# Designing a minibinder against a Pseudomonadota baseplate protein

This site mixes charge with hydrophobic surface. On a helix and neighboring strand of the target, a Pseudomonadota baseplate protein, arginines and acidic residues lie among valines and a proline. A binder has to cover the nonpolar patches while leaving the charges access to water or polar partners.

All structures here are models, and every gain or loss in binding is calculated, not measured.

Target sequence: MPGMSALPATHHWQPALGRDGVVEDVDDIRQAIAIILRTPQGSDPLRPDFGSRVWLYLDYPIDRARPHVVRETVEAIRRWEPRVTVTRVLVALDEAARLTITAFFKLASGVEVSMEVRPR

Starting binder: MKKKKKKKKNSKKTEILYSLLQEEADKAFDEFYDKGGPLTPKDKEFYEKLDELHNKFIIAYSKNGDEEALIEAFMELMEILEEMEENRKKQ

The predicted pose of the binder on its target:
């Protein structure tokens, strides 16, 4: 069993009733998308195509980066996370001037969810 | 539990059209920053039109490759590019 470094020791959770597969899929999907967007394409020698090219634009001014980050985010998710359909991507700076991607996507069930990723 | 299949694959024409749209849009966006100096109010107006169109065709592509929406986006992009060239000639 891998270490549970990301989970607080004081919290317990269980699958939601009536949508067990969807609840587990959502947690797995969010983790997969975060990994996709934070992994520079070509950085994994075992999977040279895996990841995204978002990293190419992180040092650009936000208005120059935004269209490229949107494109690269949608394309990477479409390629590597086929369980979802992206419906919207927002790119902005947070208060610390860190680029933040907010991805909205629809599950096969029709449920729409979102997440934030800071690629760096 | 049945294995989930992702949505239908886009046609080859849709992929080519999307690639062309992205290539032209990327060039148009880069021209704003390659020209040097501050962007004029008119440049900002063109940037906003491009940004809106870019989001529209990316979403249309991700939703089963809506070919008709992509064709419409291509025509709209060409109109924007023509307007940008006309504005540049007047300056």
């Amino acid at each position: 069993m891998p270490g549970m470094s990301a989970l607080p020791a004081t919290h317990h959770w269980q699958p939601a009733l009536g949508r067990d597969g969807v609840v587990e899929d959502v947690d797995d999907i969010r983790q997969a998308i975060a990994i996709i967007l934070r992994t520079p394409q070509g950085s994994d020698p075992l999977r040279p195509d895996f990841g995204s090219r978002v990293w190419l634009y992180l040092d650009y001014p936000i208005d120059r980066a935004r269209p490229h980050v949107v494109r690269e985010t949608v394309e990477a998710i479409r390629r590597w996370e086929p369980r979802v359909t992206v419906t919207r991507v927002l790119v902005a700076l947070d208060e610390a001037a860190r680029l933040t991607i907010t991805a909205f996507f629809k599950l096969a069930s029709g449920v729409e969810v979102s997440m934030e990723v800071r690629p760096r | 539990m049945k294995k989930k299949k992702k949505k239908k694959k886009n046609s080859k024409k849709t992929e080519i059209l999307y690639s062309l749209l992205q290539e032209e849009a990327d060039k148009a966006f880069d021209e704003f920053y390659d020209k040097g100096g501050p962007l004029t109010p008119k440049d900002k107006e063109f940037y906003e039109k491009l940004d809106e169109l870019h989001n529209k065709f990316i979403i249309a592509y991700s939703k089963n490759g809506d070919e008709e929406a992509l064709i419409e986006a291509f025509m709209e992009l060409m109109e924007i590019l023509e307007e940008m060239e006309e504005n540049r000639k007047k300056q």

The 91-residue binder meets the target mainly through two helices. Each trial edits the reference, the best design so far, and is compared with it.

## Trial 1: Y18L + F29Y

In the binder's first helix, Y18 hydrogen-bonds to target E75 and F29 rests on target P67. Predicted affinity decreases with these edits, and no reliable bound arrangement emerges. Removing one hydroxyl or adding the other could be responsible.

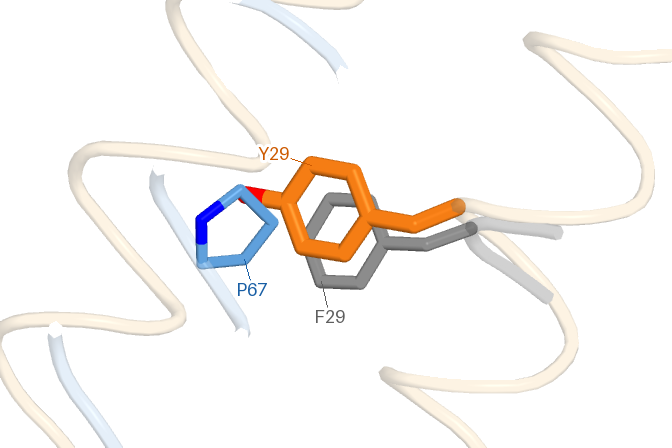
F29Y beside target P67, with the old side chain gray, the new one orange and target residues blue. In every panel, a dashed line is a polar contact in that particular model; the text counts only contacts that most of the models share.

## Trial 2: Q22Y

Binder Q22, also in the first helix, lies against target R71. With tyrosine there, the design is expected to be a weaker binder. Its placement is uncertain, so crowding by the rigid ring is only a guess.

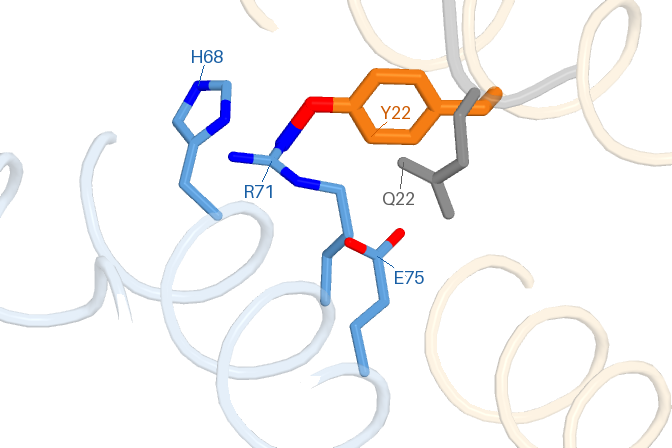
Q22Y near target H68, R71 and E75.

## Trial 3: F29M + N55F

Binder F29 covers target P67, while N55 in the second helix grazes target V70 and V89. The predicted effect is negative. The model gives no dependable complex from which to assign blame.

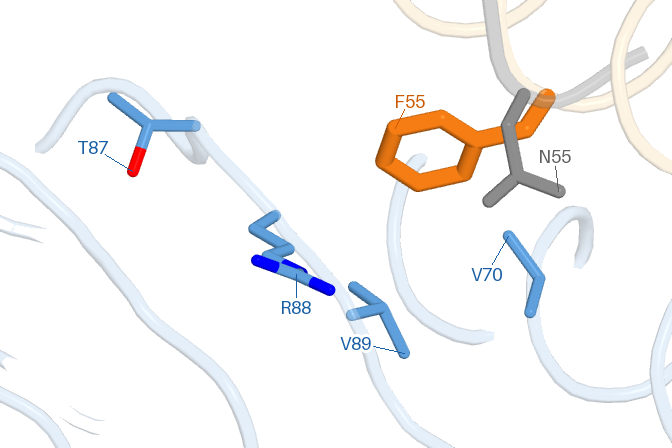
N55F near target V70, T87, R88 and V89.

## Trial 4: Y18Q + H54E

These edits replace the binder tyrosine bonded to target E75 and the second-helix histidine lying on target P67. Predicted affinity is lower, again without a trustworthy binding geometry. A carboxylate may suit the nonpolar proline poorly, but H54E is not tested alone.

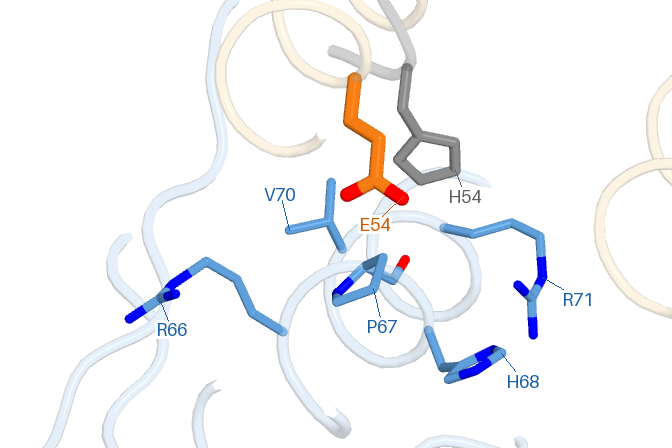
H54E near target R66, P67, H68, V70 and R71.

## Trial 5: K63F

Binder K63, late in the second helix, has no lasting contact with the target. Predicted affinity increases greatly, and K63F enters the reference. The phenylalanine nestles against target V74, R78, T85 and V86, and binder K7 is no longer close to R78. The gain probably comes from burying a ring between the target's helix and strand, with less positive charge near the arginine.

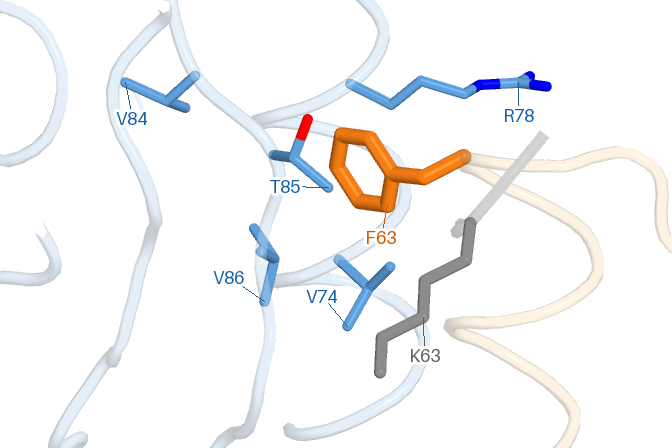
K63F among target V74, R78, V84, T85 and V86.

## Trial 6: Y33N + H54V

Binder Y33, in the first helix, leans on target R64, and H54 on target P67. The modelled interface deteriorates sharply. V54 still meets the proline, but N33 hardly reaches R64, and binder Q22 leaves target R71. New salt bridges from binder D30 and D51 to target R64 and R66 apparently cannot compensate for the smaller side chains.

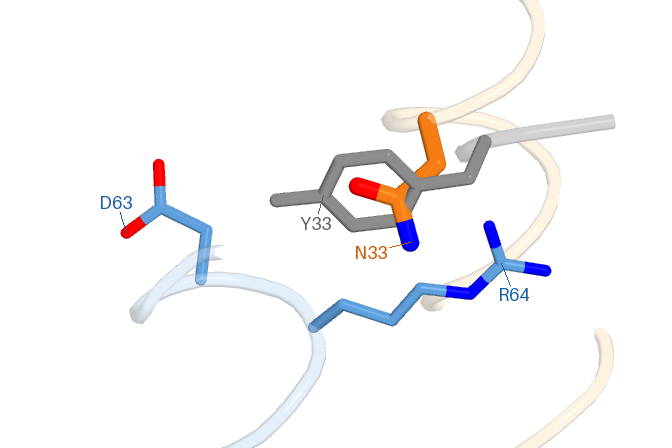
Y33N beside target D63 and R64.

## Trial 7: F29W + N55L

In the reference, binder F29 sits on target P67 and N55 hydrogen-bonds to the backbone of target V89. Predicted affinity is much lower after these edits. W29 keeps the proline contact, while L55 lies against target R88 and cannot make the side-chain hydrogen bond. Binder I59 also loses target V74 and V86, suggesting disturbed packing along the strand.

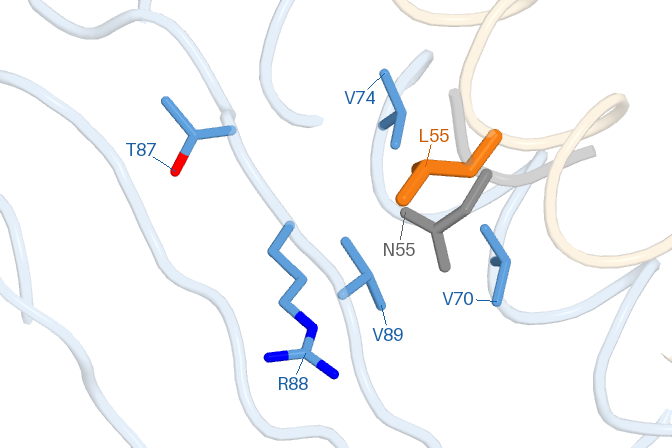
N55L near target V70, V74, T87, R88 and V89.

## Trial 8: N55L + S62Y

Binder N55 bonds to the target V89 backbone, and S62 in the same helix only brushes target V74 and R78. This variant is expected to be a weaker binder. Y62 spreads over target V74, E75 and R78 and makes a backbone hydrogen bond to R78. Yet L55 again rests on target R88, and binder I59 again loses V74 and V86. The repetition casts suspicion on N55L without isolating it.

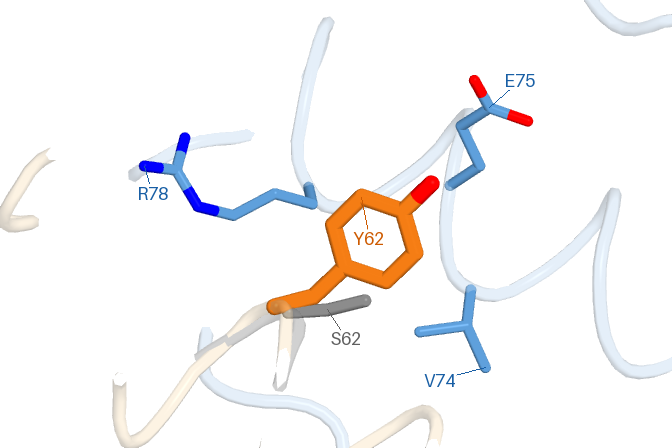
S62Y beside target V74, E75 and R78.

## Trial 9: Q22T

Binder Q22 runs alongside target R71. Shortening it to threonine has a negative predicted effect. T22 scarcely touches the arginine. Since tyrosine also lowers predicted affinity, glutamine's slim, flexible shape may fit best.

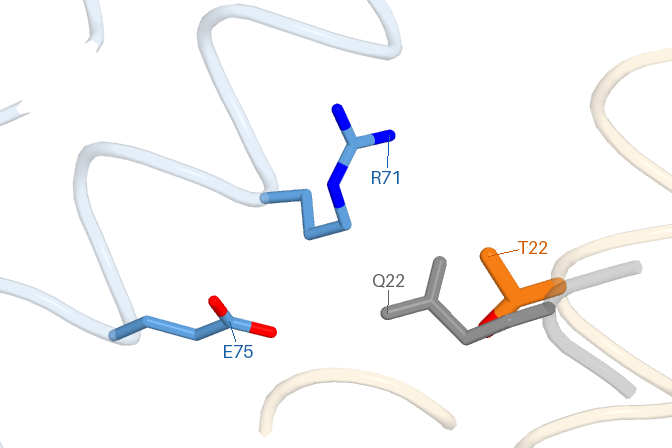
Q22T near target R71 and E75.

## Trial 10: D26E + K44R

Binder D26, in the first helix, forms a salt bridge with target R71, while K44 in the second has no steady partner. The modelled interface improves, and both edits are carried forward. E26 keeps the bridge, and R44 makes a new one with target D63, although it approaches the like-charged target R66 and binder Q22 loses R71. The added ion pair is a plausible cause, but the edits are not separated.

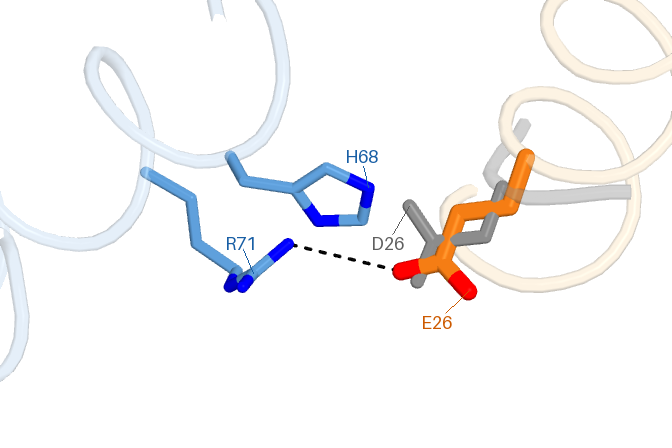
D26E beside target H68 and R71.

## Trial 11: D30E + S62A

Binder D30, in the first helix, makes no consistent target contact, and S62 now has a backbone hydrogen bond to target R78. Predicted affinity is higher, so this becomes the reference. A62 preserves that bond, E30 just reaches target R64, and binder P38 settles on target D63, while binder F63 loses target V74. These shifts explain little. Both new residues favor helices more than the old ones, which may help.

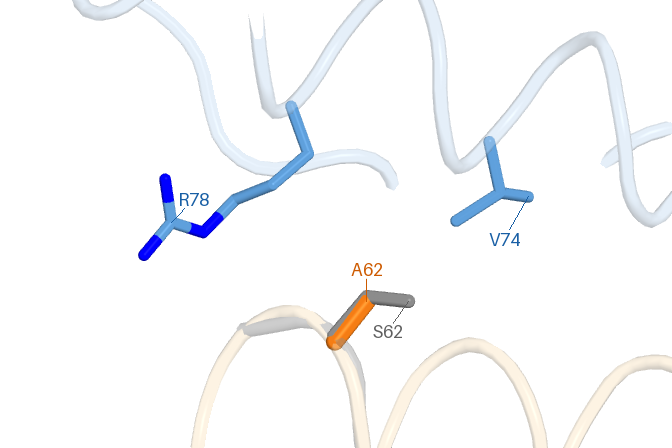
S62A beside target V74 and R78.

## Trial 12: Y33F

Binder Y33 lies on target R64 and hydrogen-bonds to its backbone. Without the hydroxyl, predicted affinity is essentially unchanged, and the reference stays. F33 contacts target D63 and R64, while binder P38 leaves D63. The hydrogen bond appears dispensable.

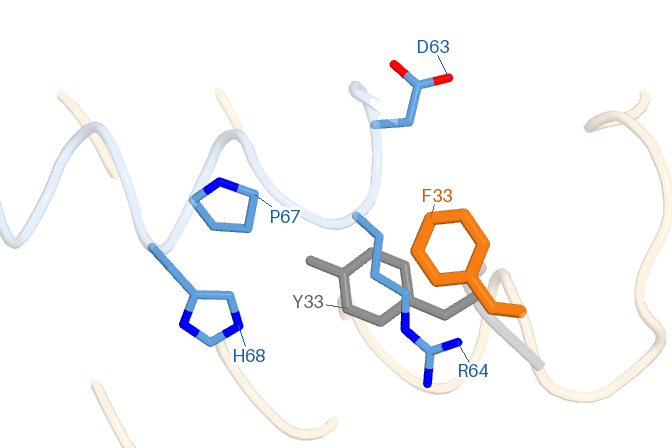
Y33F near target D63, R64, P67 and H68.

## Trial 13: Y33M

The same binder tyrosine, with its packing and hydrogen bond at target R64, becomes methionine. The predicted effect is neutral, so the tyrosine is kept. M33 covers target D63 and R64, and the binder P38 contact again disappears. A sizeable nonpolar side chain seems sufficient, aromatic or not.

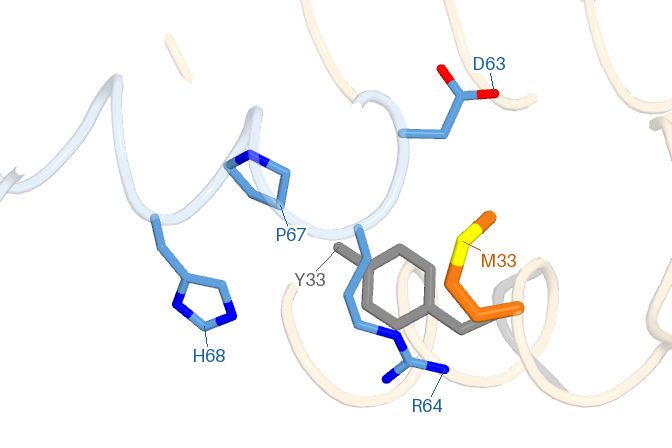
Y33M near target D63, R64, P67 and H68.

## Trial 14: Y47L

Binder Y47, in the second helix, packs against target D63 and R66, hydrogen-bonding to R66 and the D63 backbone. Predicted affinity decreases steeply with leucine. L47 holds no stable target contact, and new polar links from binder Y33 to D63 and binder D51 to R66 do not make up for it. Leucine presumably lacks both the reach and the hydroxyl needed.

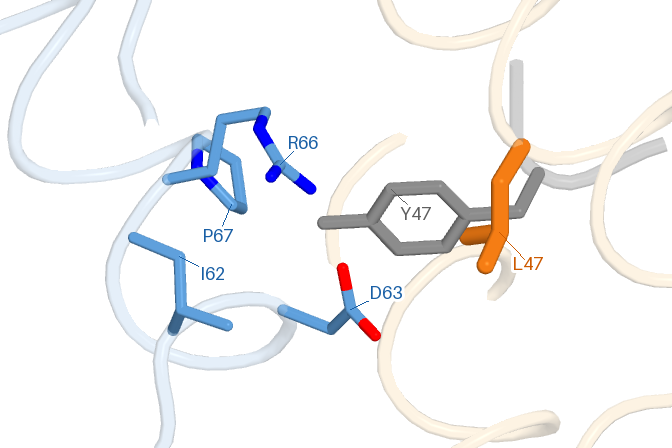
Y47L near target I62, D63, R66 and P67.

## Trial 15: K4D + I58W

Binder K4, in the N-terminal loop, has no regular target partner, whereas I58 in the second helix sits against target R71 and V74. The result is expected to be a far weaker binder. Neither new residue engages the target, the binder shifts, and its Y47 stops packing on target R66. Tryptophan is probably too bulky here, although K4D may contribute.

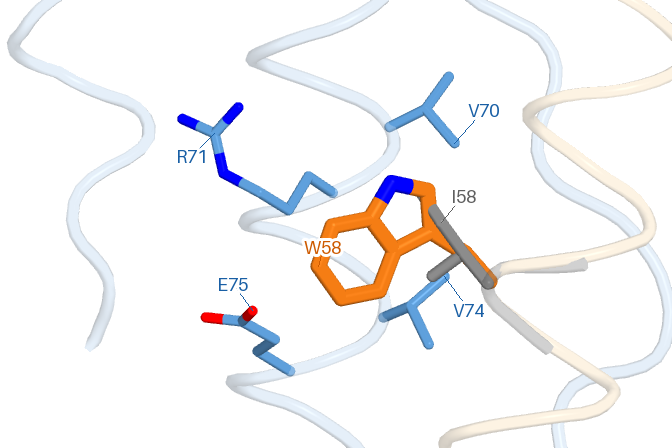
I58W near target V70, R71, V74 and E75.

## Trial 16: Y33H + Y47F

Both binder tyrosines pack and hydrogen-bond, Y33 with target R64 and Y47 with target D63 and R66. The predicted effect of replacing them is strongly negative. H33 contacts D63 and R64, while F47 retains only packing on D63. Position 33 tolerates other edits, so losing the Y47 hydroxyl is the likelier cause, though histidine is untested alone.

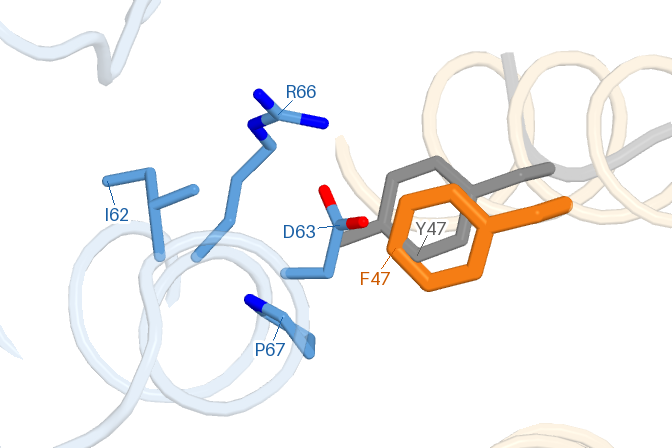
Y47F near target I62, D63, R66 and P67.

## Trial 17: D51L + F63D

In the second helix, binder D51 touches target R66, and F63 covers target R78, T85 and V86. The modelled interface deteriorates markedly. L51 meets target R66 and P67, but the new aspartate reaches only T85. Binder Y47 and I59 also lose packing on target R66 and V74, respectively. Together with trial 5, this suggests that position 63 needs nonpolar bulk more than a charge opposite to R78.

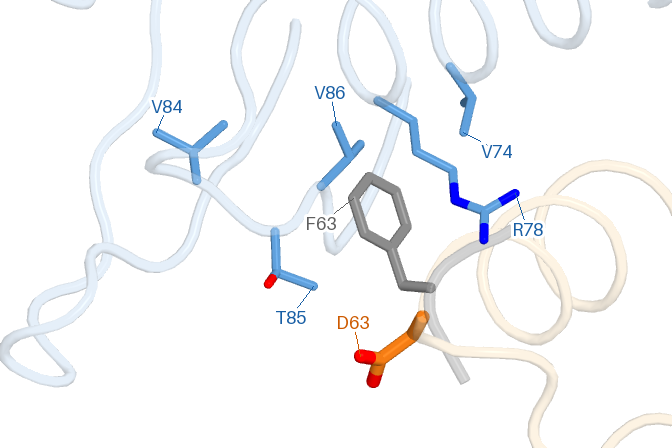
F63D among target V74, R78, V84, T85 and V86.

## Trial 18: F29I

Binder F29 presents its ring to target P67. Predicted affinity is lower with isoleucine. I29 still touches the proline, but contacts rearrange nearby, including loss of binder Y47 packing on target R66. A flat ring of phenylalanine's size may fit best, consistent with the predicted losses in the paired edits to tyrosine, methionine and tryptophan.

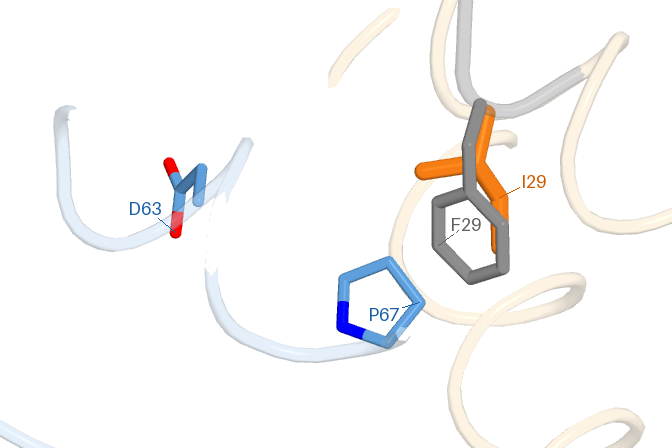
F29I near target D63 and P67.

## Trial 19: K4N

Binder K4 makes no persistent contact from its loop. Predicted affinity holds about level with asparagine, and the edit is not kept. N4 is similarly unengaged, which probably explains the indifference, and the loss of binder P38 from target D63 has little apparent cost.

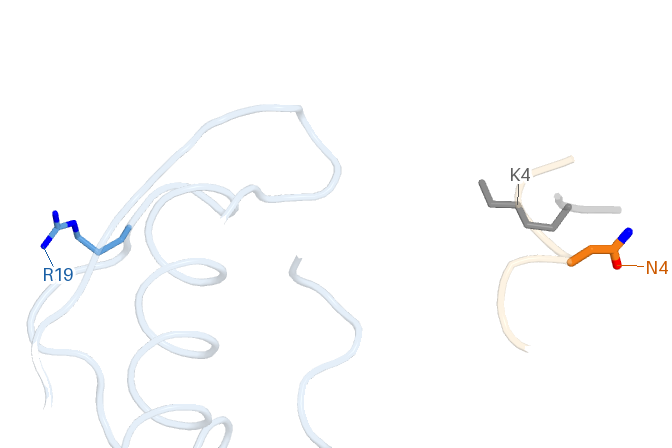
K4N shown with target R19.

## Final design: D26E + D30E + K44R + S62A + K63F

The best design is the reference from trial 11. Its predicted affinity is far higher than the starting binder's, and its interface is modelled with confidence.

Final sequence: MKKKKKKKKNSKKTEILYSLLQEEAEKAFEEFYDKGGPLTPKDREFYEKLDELHNKFIIAYAFNGDEEALIEAFMELMEILEEMEENRKKQ

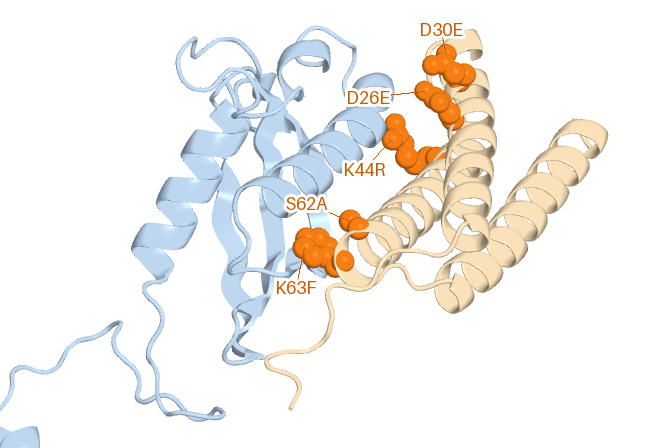
The final complex, with the target pale blue, the binder pale orange and side chains that differ from the start as orange spheres.

## What this target wants from a binder

The predictions favor phenylalanine at binder position 63, against target R78, T85 and V86, and tyrosine at 47, packing and hydrogen-bonding at target D63 and R66. Between them, binder F29 and H54 cover target P67, I58 and I59 meet target V74, and N55 bonds to the strand backbone at target V89.

Binder position 22 does best with glutamine, while 33 accepts tyrosine, phenylalanine or methionine. E26 with R44, and E30 with A62, are favored as pairs, with R44 supplying a salt bridge to target D63.

The predictions argue against leucine at binder position 47, isoleucine at 29, and tyrosine or threonine at 22. Combined edits also warn, less directly, against charge at 63, extra bulk at 58, nonpolar residues at 55, shrinking 33 and 54 together, and losing the hydroxyl at 47.